# Recognition of a PIN-family toxin by a nanobody

The target was a putative PIN-family toxin component of a toxin-antitoxin system from Pseudomonadota, or possibly one domain of that protein.

Target sequence: MRWVLDTNVIVAAFRSRDGASNQILRHAIDQRFDLLLSTALFLEYEAVLKRDEIRAVPRHSLSDVDRIMASIAALATPVDILFRTRPRLRDAGDEMILEVALNGMASAIVTHNLRDFETHPPPECEVLVPRVALEKLIK

The binder was a 117-residue nanobody (VHH).

Starting sequence: EVQLVESGGGLVQPGGSLRLSCAASGGSLSTYGMGWFRQAPGKEREFVAAINWSGGFKAYADSVKGRFTISADNSKNTAYLQMNSLKPEDTAVYYCAKLKGLYDFDWGQGTLVTVSS

Structure prediction before any mutation:
């Protein structure tokens, strides 16, 4: 299984160690799926996780975010962006997710916001909320 | 069990270069990421660089981007950190790490890098 995680899933993963999003990342370490990532999306994850309002709940230092980013980098499968999405129909964040999914031949996009991706999903690509995605990993 | 051994530290003048090595030995190591962290006296251990063994994905802390390069040689089970344009603030004990969980790493013993005139 080849999956792309929307930035909001990454944020949720580090707000709660017991949540579905956190468990999904632990399954990536166990190689239950390939976490697809581009350099641009990796940098977006880092920028969002370093925002003061995101680090306040739960409280994370910048050093804690660096440890998180080290973990994500270590388990990610790199995707080179050879094809851009056409036309631009969404904001830059959604476009990065779609580009990784297309160029990496993702089987799923995992997101808290299904509506962001339901209109034009990549071919043979599901759009899943974290709880549903986790159910696929544990069954 | 996997053991990690760092080497290549030493004393270097500002503007100089060093290459650190992290050799992994023991059980199967076929599918895990590795990273470099550093700890200066009186400070928290901080991230430096990470690499994905299977995909070659690389990440760097902002403070070292453009100066440090992480690489790996899968045939030798070894990760490297090439450190160029070294500054006194790079002085620290450098640790390599194996990813064990999201918040849990296996650490090497560390190798000291001192950047001083």
């Amino acid at each position: 299984m080849r999956w792309v995680l929307d930035t909001n899933v990454i944020v949720a993963a580090f707000r709660s160690r017991d949540g579905a999003s956190n468990q999904i990342l632990r399954h990536a370490i166990d190689q239950r799926f390939d976490l697809l990532l581009s350099t641009a999306l990796f940098l977006e994850y880092e920028a969002v996780l370093k925002r003061d309002e995101i680090r306040a709940v739960p409280r994370h230092s910048l050093s804690d975010v660096d440890r998180i980013m080290a973990s994500i980098a270590a388990l990610a499968t790199p995707v080179d962006i050879l094809f851009r999405t056409r036309p631009r129909l969404r904001d830059a964040g959604d476009e990065m997710i779609l580009e990784v999914a297309l160029n990496g031949m993702a089987s799923a996009i995992v997101t808290h916001n299904l509506r962001d991706f339901e209109t034009h999903p990549p071919p043979e690509c599901e759009v899943l909320v974290p709880r549903v995605a986790l159910e696929k990993l544990i069954k | 069990e996997v053991q990690l051994v760092e080497s290549g530290g030493g004393l270097v003048q500002p503007g100089g270069s060093l290459r650190l090595s992290c050799a992994a030995s023991g059980g199967s190591l076929s599918t895990y990421g590795m990273g470099w962290f550093r700890q200066a006296p009186g400070k928290e251990r901080e991230f430096v660089a990470a690499i994905n063994w299977s995909g070659g994905f690389k990440a760097y802390a902002d403070s070292v981007k453009g100066r440090f390069t992480i690489s790996a040689d899968n045939s030798k089970n070894t990760a490297y950190l090439q450190m160029n344009s070294l500054k006194p603030e790079d002085t620290a004990v450098y640790y390599c790490a194996k990813l064990k969980g999201l918040y849990d790493f296996d650490w090497g013993q560390g190798t000291l890098v001192t950047v001083s005139s």

The site on the target ran along a helical stretch from Ser63 to Leu75 and into the loop of Ala76, Thr77 and Pro78. Leu37 and Phe42 bordered it on one side, and Arg17, Leu25 and Ile29 on the other. The starting nanobody met this surface with its CDR2 and CDR3 loops and part of its framework. Residues are numbered sequentially along each chain, not by an antibody scheme.

Every structure and every change in binding described here was computed, not measured. At each step a script mutated the running best, and the variant was compared with it.

## 1. Asn52→Ser + Phe105→Trp

Against the starting design, Asn52→Ser + Phe105→Trp was predicted to make a better binder. In CDR2, serine kept asparagine's contact with target Ala74 and its hydrogen bond to the Ala76 backbone, while neighboring Trp53 gained a backbone hydrogen bond to target Ala74. In CDR3, Phe105 had only grazed the target, whereas the larger indole lay against target Ala70 and Ser71. Either mutation could have supplied the gain, and both were carried forward.

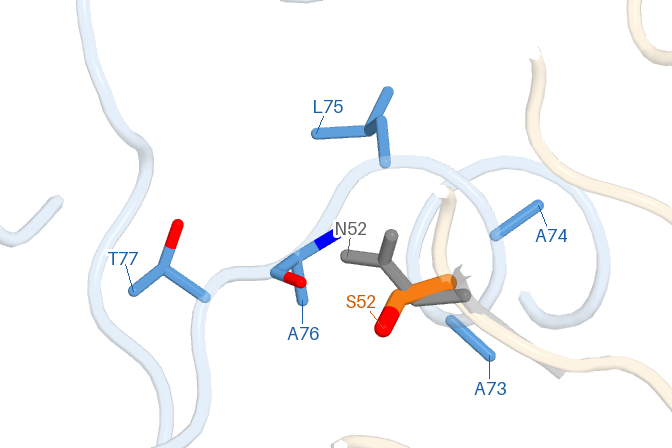
Asn52→Ser beside target residues Ala73 to Thr77, with the old side chain in gray, the new one in orange and the target's residues in blue. The close-ups each come from a single predicted structure, whose polar contacts are dashed; the text counts only contacts that most of the models share.

## 2. Ser52→Phe + Tyr103→Phe

Incorporating Ser52→Phe + Tyr103→Phe was expected to reduce affinity sharply. Ser52 had been hydrogen-bonded to the backbone of target Ala76, and Tyr103, in CDR3, had rested on target Arg17 and Ile68 with a hydrogen bond to Asn22. Both mutations removed a hydroxyl, and the first also added considerable bulk. The variant could not be placed reliably on the target, and this step alone could not apportion the loss. The pair was discarded.

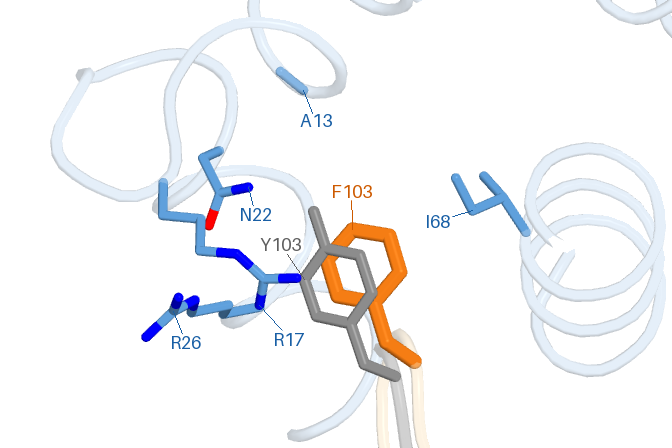
Tyr103→Phe with target Ala13, Arg17, Asn22, Arg26 and Ile68.

## 3. Leu102→Ser

On computed evidence, Leu102→Ser seemed to hurt binding. This CDR3 leucine had nestled among target Leu25, Ile29 and Ile68, its backbone hydrogen-bonded to Ser71. Serine only brushed target Arg26 and Ile29, and the binder's Tyr103 lost its contact with target Arg17. A small polar side chain probably left the hydrophobic patch uncovered, and leucine was retained.

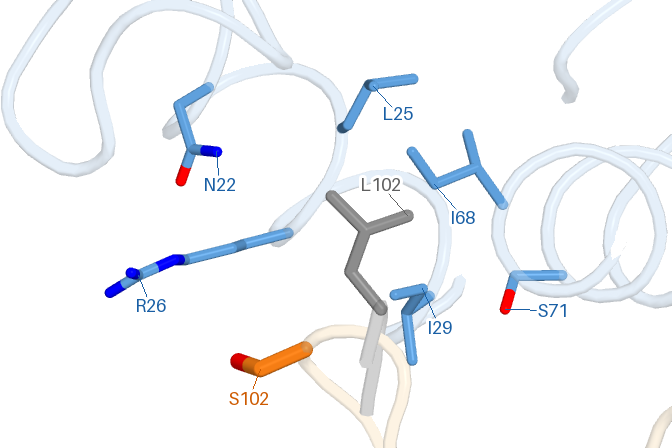
Leu102→Ser among target Asn22, Leu25, Arg26, Ile29, Ile68 and Ser71.

## 4. Ser52→Arg

Modeling suggested that, upon Ser52→Arg, the binder lost affinity for the target. Arginine kept serine's contacts and added hydrogen bonds to target Thr77 and the Leu75 backbone, although the binder's Trp53 gave up its hold on target Ala74 and Leu75. Accommodating a long, charged side chain so close to the target may have cost more than the new bonds returned. Serine stayed.

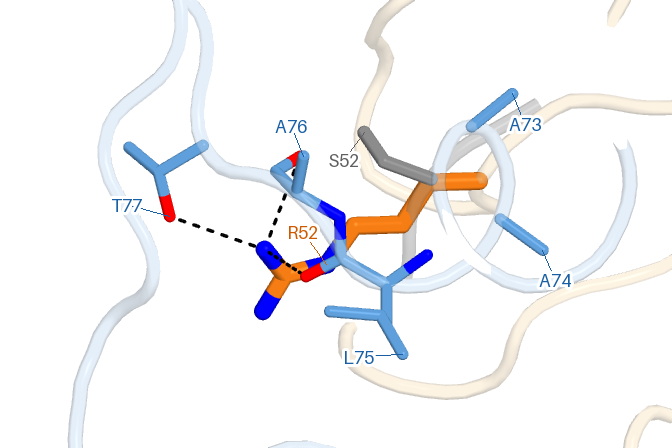
Ser52→Arg alongside target residues Ala73 to Thr77.

## 5. Phe57→Tyr

Under Phe57→Tyr, the interface was predicted to become weaker. The CDR2 phenylalanine had spread across target Leu37, Ser38, Thr39, Phe42, Ala73, Ala76 and Pro78. Tyrosine no longer touched Ser38, Thr39 or Pro78, and its hydroxyl found no partner. A polar tip appeared ill suited to this largely nonpolar hollow, and the mutation was dropped.

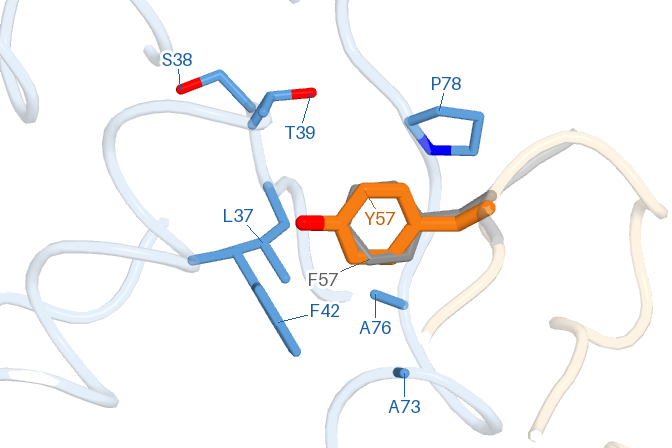
Phe57→Tyr with target Leu37, Ser38, Thr39, Phe42, Ala73, Ala76 and Pro78.

## 6. Phe57→Lys

In this binder, Phe57→Lys greatly reduced predicted binding. Where the ring had covered the target from Leu37 and Phe42 to Pro78, the variant yielded no dependable bound structure. Lysine lacks a broad, flat face, and burying its charge among nonpolar groups would be costly, which plausibly accounted for the loss. Phenylalanine was kept.

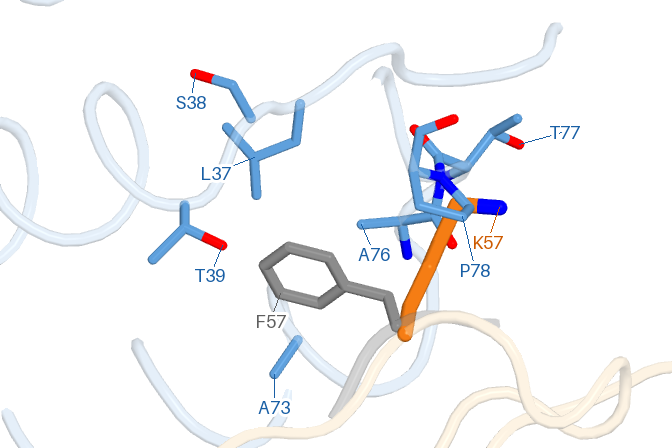
Phe57→Lys, with the variant laid onto the earlier design's pose, near target Leu37, Ala73, Ala76 and Pro78.

## 7. Ser54→Gly

Against the running best, Ser54→Gly was predicted to leave binding about the same. The CDR2 serine had only skimmed target Ala76 and Pro78, and glycine made no lasting contact. The binder's Trp53 also lost its backbone hydrogen bond to target Ala74 and its contact with Leu75, suggesting that neither was essential. The running best stood.

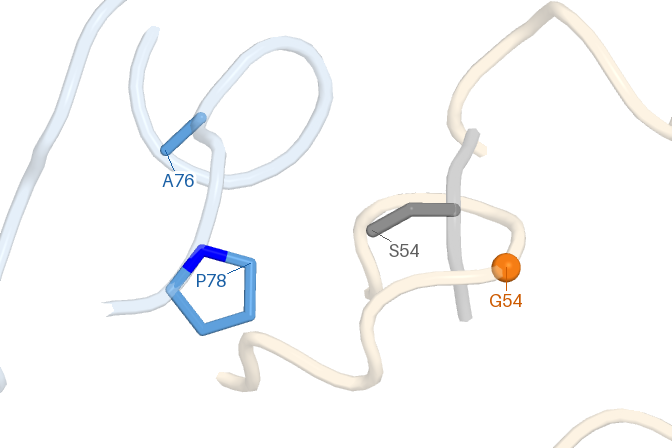
Ser54→Gly near target Ala76 and Pro78.

## 8. Gly33→Thr + Ser54→Gly

Incorporating Gly33→Thr + Ser54→Gly was expected to lower affinity severely. Position 54 again lost touch with the target. In CDR1, threonine pressed on target Ala74, which glycine had scarcely reached, while the binder's Leu99 came away from Ala74 and its Leu102 from target Ile68. Since Ser54→Gly alone had been neutral, the threonine was the likely cause, perhaps acting as a wedge beneath the binder. Neither mutation was kept.

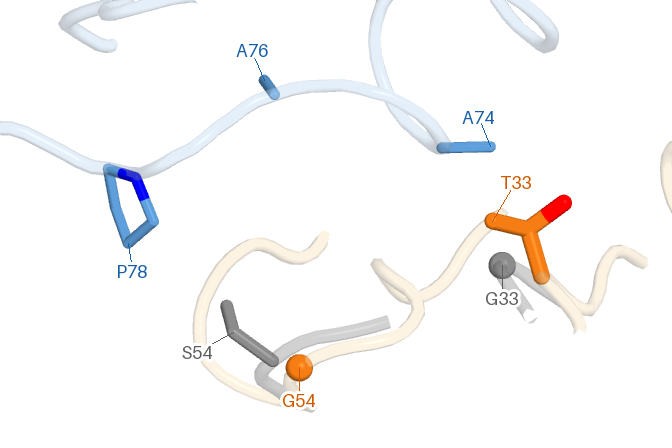
Gly33→Thr + Ser54→Gly with target Ala74, Ala76 and Pro78.

## 9. Ser52→Phe

Modeled on its own, Ser52→Phe appeared to hurt binding badly. Serine's close fit against target Ala74 and Ala76 gave way to a complex with no trustworthy arrangement. This mutation was therefore sufficient to account for the result of step 2. Together with the arginine variant, it suggested a cramped position that tolerated a rigid ring even less than a flexible chain. Serine again stayed.

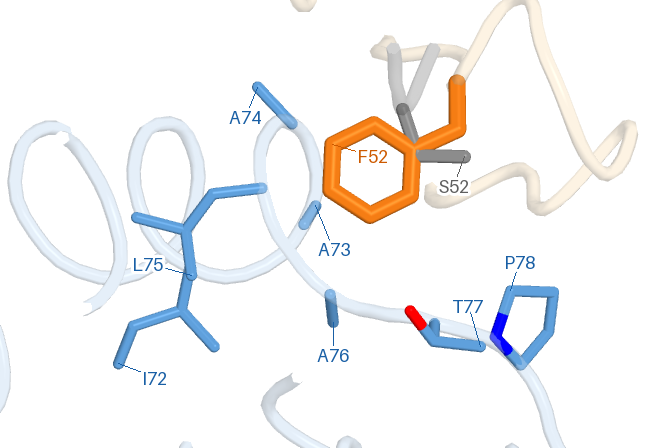
Ser52→Phe beside target residues Ile72 to Pro78.

## 10. Phe57→Tyr + Gly101→Arg

Modeling indicated that, upon Phe57→Tyr + Gly101→Arg, the binder lost affinity. Tyrosine reached target Pro78 this time but still missed Ser38 and Thr39. In CDR3, Gly101 had lightly touched target Ile29 and Ser71, and arginine merely grazed Ile29. Tyrosine alone had already been unfavorable, and the arginine offered no evident rescue. Both were set aside.

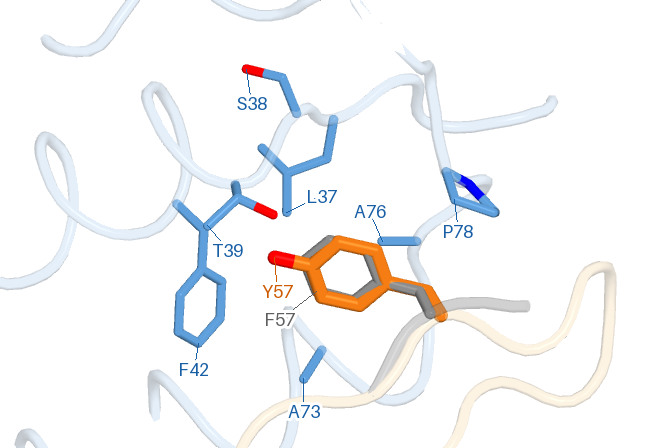
Phe57→Tyr amid target Leu37, Ser38, Thr39, Phe42, Ala73, Ala76 and Pro78.

## 11. Leu99→Tyr

Under Leu99→Tyr, the computed interface became much weaker. Leucine, in CDR3, had touched target Ile29, Ser71 and Ala74. Tyrosine kept these contacts and added Leu75, but the binder's Leu102 parted from target Ile68. The contacts hardly explained so large a loss, though the ring may have been too big to let the loop settle. Leucine was retained.

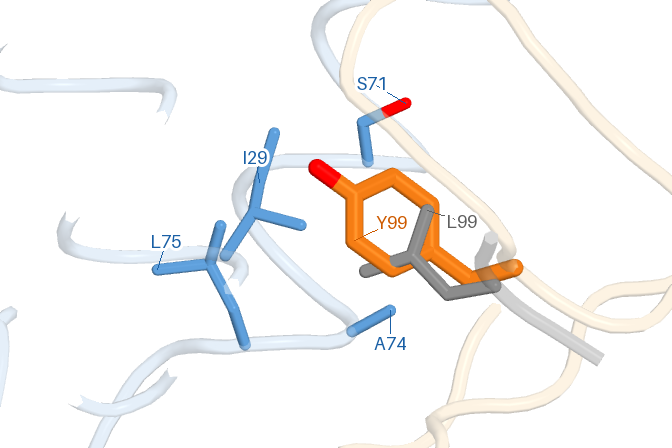
Leu99→Tyr with target Ile29, Ser71, Ala74 and Leu75.

## 12. Ser54→Asn

In this binder, Ser54→Asn boosted predicted binding. Like serine, asparagine only skimmed target Ala76 and Pro78, although it also reached Thr77. So light a contact did not clearly explain the gain. Asparagine is often comfortable in tight turns and may have favored the bound shape of CDR2. The variant became the running best.

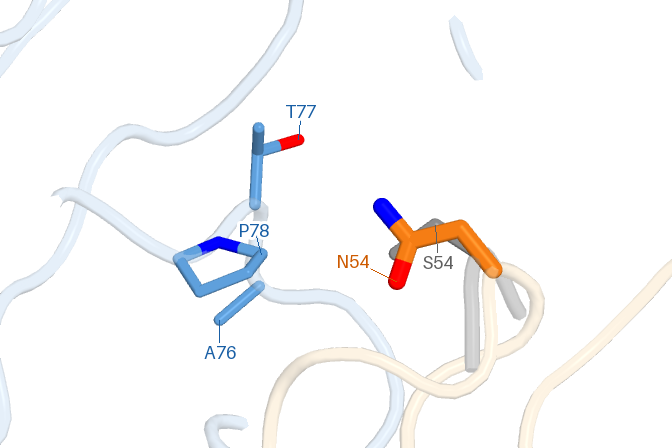
Ser54→Asn near target Ala76, Thr77 and Pro78.

## 13. Gly55→Lys

Against the running best, Gly55→Lys was predicted to give a better binder. The CDR2 glycine had made no persistent contact, whereas lysine lay along target Ala76 and Thr77 and hydrogen-bonded to the Leu75 backbone. The binder's Ser52 gained contact with target Leu75 and its Leu99 with Ile29, while Trp53 withdrew from target Gln31, Ala74 and Leu75. Lysine's long chain and terminal amine seemed well matched to the exposed backbone at the helix end. The mutation was carried forward.

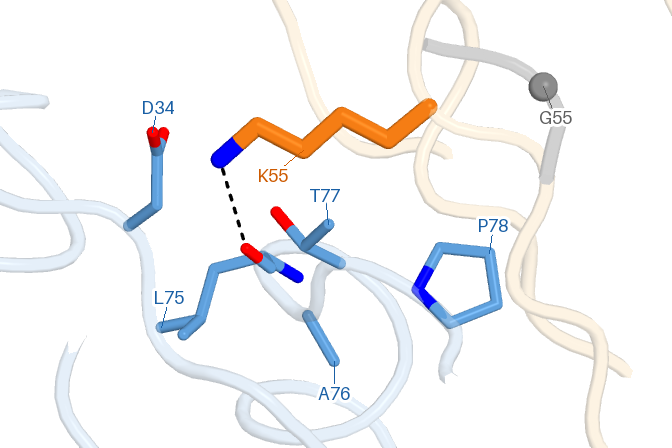
Gly55→Lys, with the old binder laid onto the new pose, beside target Asp34 and residues Leu75 to Pro78.

## 14. Gly56→Val

Incorporating Gly56→Val was expected to reduce affinity steeply. Valine made firm contact with target Pro78, which the CDR2 glycine had only approached. However, the binder's Ser52 and Lys55 lost their hydrogen bonds to the backbone of target Ala76 and Leu75, respectively, even as Trp53 recovered its bond to Ala74. A branched side chain probably distorted a turn that relied on glycine's flexibility, and glycine stayed.

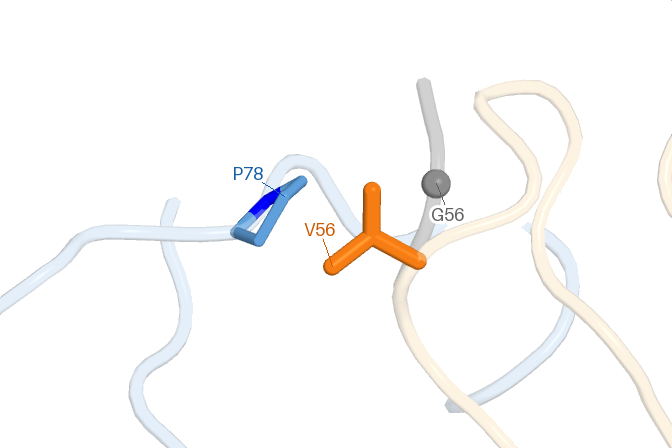
Gly56→Val next to target Pro78.

## 15. Phe57→Thr + Trp105→Phe

In the calculation, Phe57→Thr + Trp105→Phe seemed to hurt binding greatly. Phe57 had filled the hollow around target Leu37 and Phe42, and Trp105 had rested on target Ala70 and Ser71, hydrogen-bonding to the latter. No convincing complex emerged for the variant. Both replacements offered less nonpolar surface, and phenylalanine lacked the indole's hydrogen-bond donor, but their effects could not be separated. The pair was rejected.

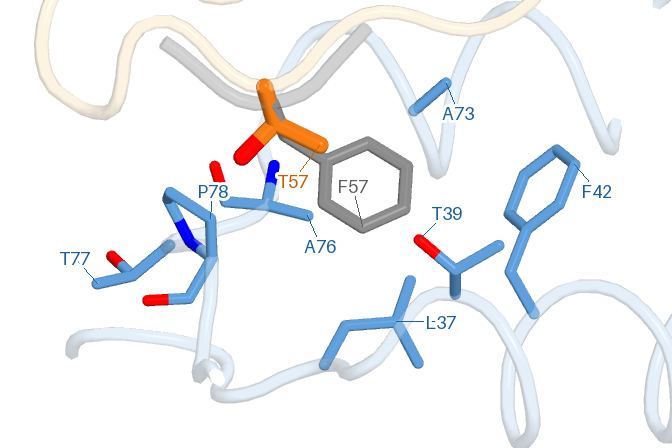
Phe57→Thr, with the variant laid onto the earlier design's pose, near target Leu37, Thr39, Phe42, Ala73 and Pro78.

## 16. Leu99→Thr

Modeling suggested that, upon Leu99→Thr, the binder roughly retained its affinity. Leucine had touched target Ile29, Ser71, Ala74 and Leu75, while threonine just reached Ala74. The binder's Leu102 and Tyr103 gained contact with target Phe14, possibly in compensation. Set beside the tyrosine variant, this implied that position 99 tolerated a smaller side chain far more readily than a larger one. The running best kept its leucine.

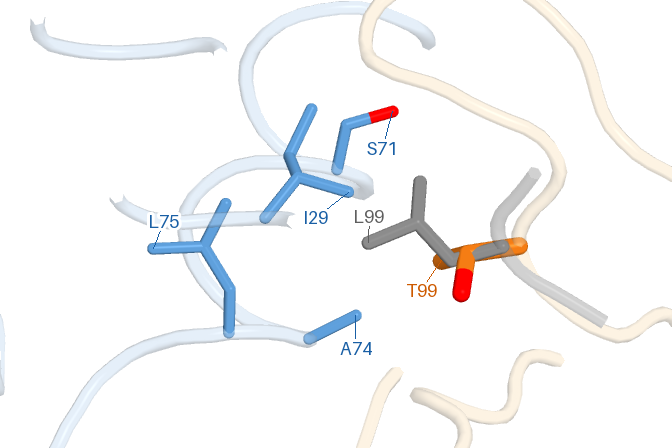
Leu99→Thr with target Ile29, Ser71, Ala74 and Leu75.

## 17. Phe57→Ile

Under Phe57→Ile, the interface was predicted to weaken. Isoleucine held on to target Phe42, Ala73 and Pro78 but lost Leu37, Ser38 and Ala76, and the binder's Lys55 lost its hydrogen bond to target Leu75. A new salt bridge between binder Asp62 and target Lys50 did not make up the difference. Hydrophobicity alone was apparently insufficient without the ring's reach and shape, so phenylalanine remained.

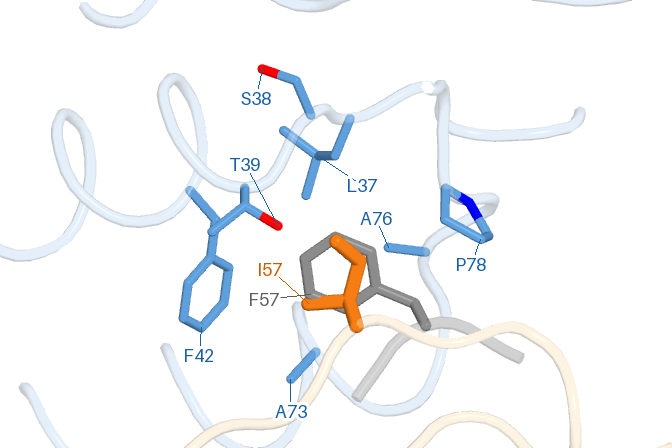
Phe57→Ile among target Leu37, Ser38, Thr39, Phe42, Ala73, Ala76 and Pro78.

## 18. Lys100→Glu + Tyr103→Phe

In this binder, Lys100→Glu + Tyr103→Phe did not appreciably alter predicted binding. At CDR3 position 100, either residue only grazed target Ile29. Phe103 kept tyrosine's contacts with target Arg17 and Ile68 but lost the hydrogen bonds to Asn22 and the Ala13 backbone. Unless the two mutations offset each other, both the charge and the hydroxyl were dispensable. The running best was unchanged.

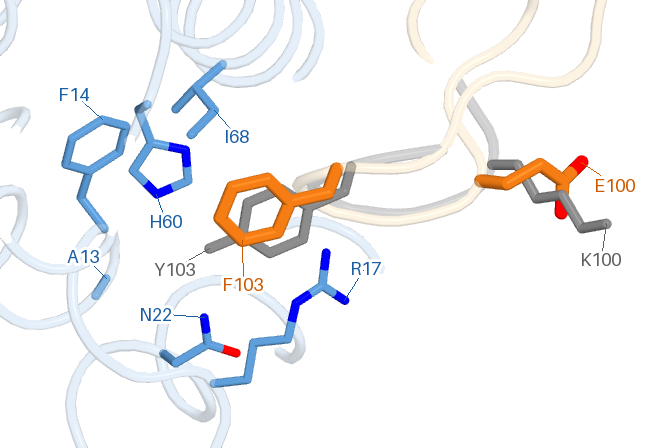
Lys100→Glu + Tyr103→Phe with target Ala13, Phe14, Arg17, Asn22, His60 and Ile68.

## The final design and the target's preferences

The best design overall came from step 13 and carried Asn52→Ser + Ser54→Asn + Gly55→Lys + Phe105→Trp. It was predicted to bind far better than the starting nanobody, with a confidently modeled interface.

Final sequence: EVQLVESGGGLVQPGGSLRLSCAASGGSLSTYGMGWFRQAPGKEREFVAAISWNKGFKAYADSVKGRFTISADNSKNTAYLQMNSLKPEDTAVYYCAKLKGLYDWDWGQGTLVTVSS

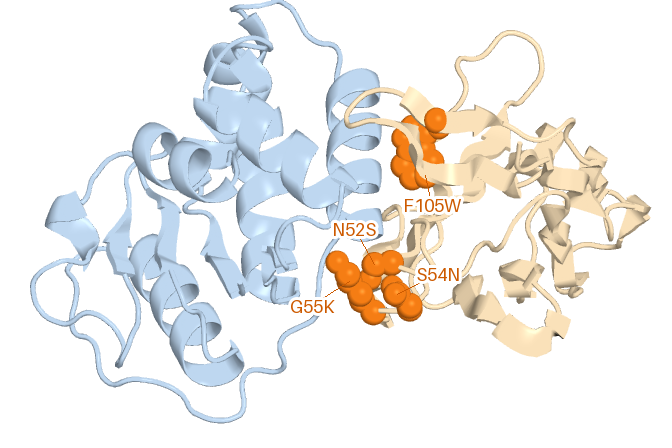
The whole final complex, with the target in pale blue, the binder in pale orange and the side chains that differ from the start as orange spheres.

The predictions favored a binder anchored by nonpolar side chains on both sides of the target helix. On one side, phenylalanine at binder position 57 filled the hollow lined by target Leu37, Phe42, Ala73 and Pro78, and tyrosine, isoleucine and lysine all fell short of it. On the other, leucine at binder position 102 covered target Leu25, Ile29 and Ile68, beside an aromatic ring at 103 whose hydroxyl seemed optional. Tryptophan at 105 lay on the helix itself, though its contribution was never isolated.

Where the helix ended, the predictions favored polar side chains: a small serine at binder position 52 and a long lysine at 55, each hydrogen-bonded to the target backbone, with asparagine at 54 between them.

They disfavored polar replacements at the two anchors and added bulk where the fit was close, namely arginine or phenylalanine at binder position 52, tyrosine at 99, and branched residues in place of Gly56 and probably Gly33. At those positions a larger side chain often touched more of the target, yet the binder as a whole was predicted to hold it less well.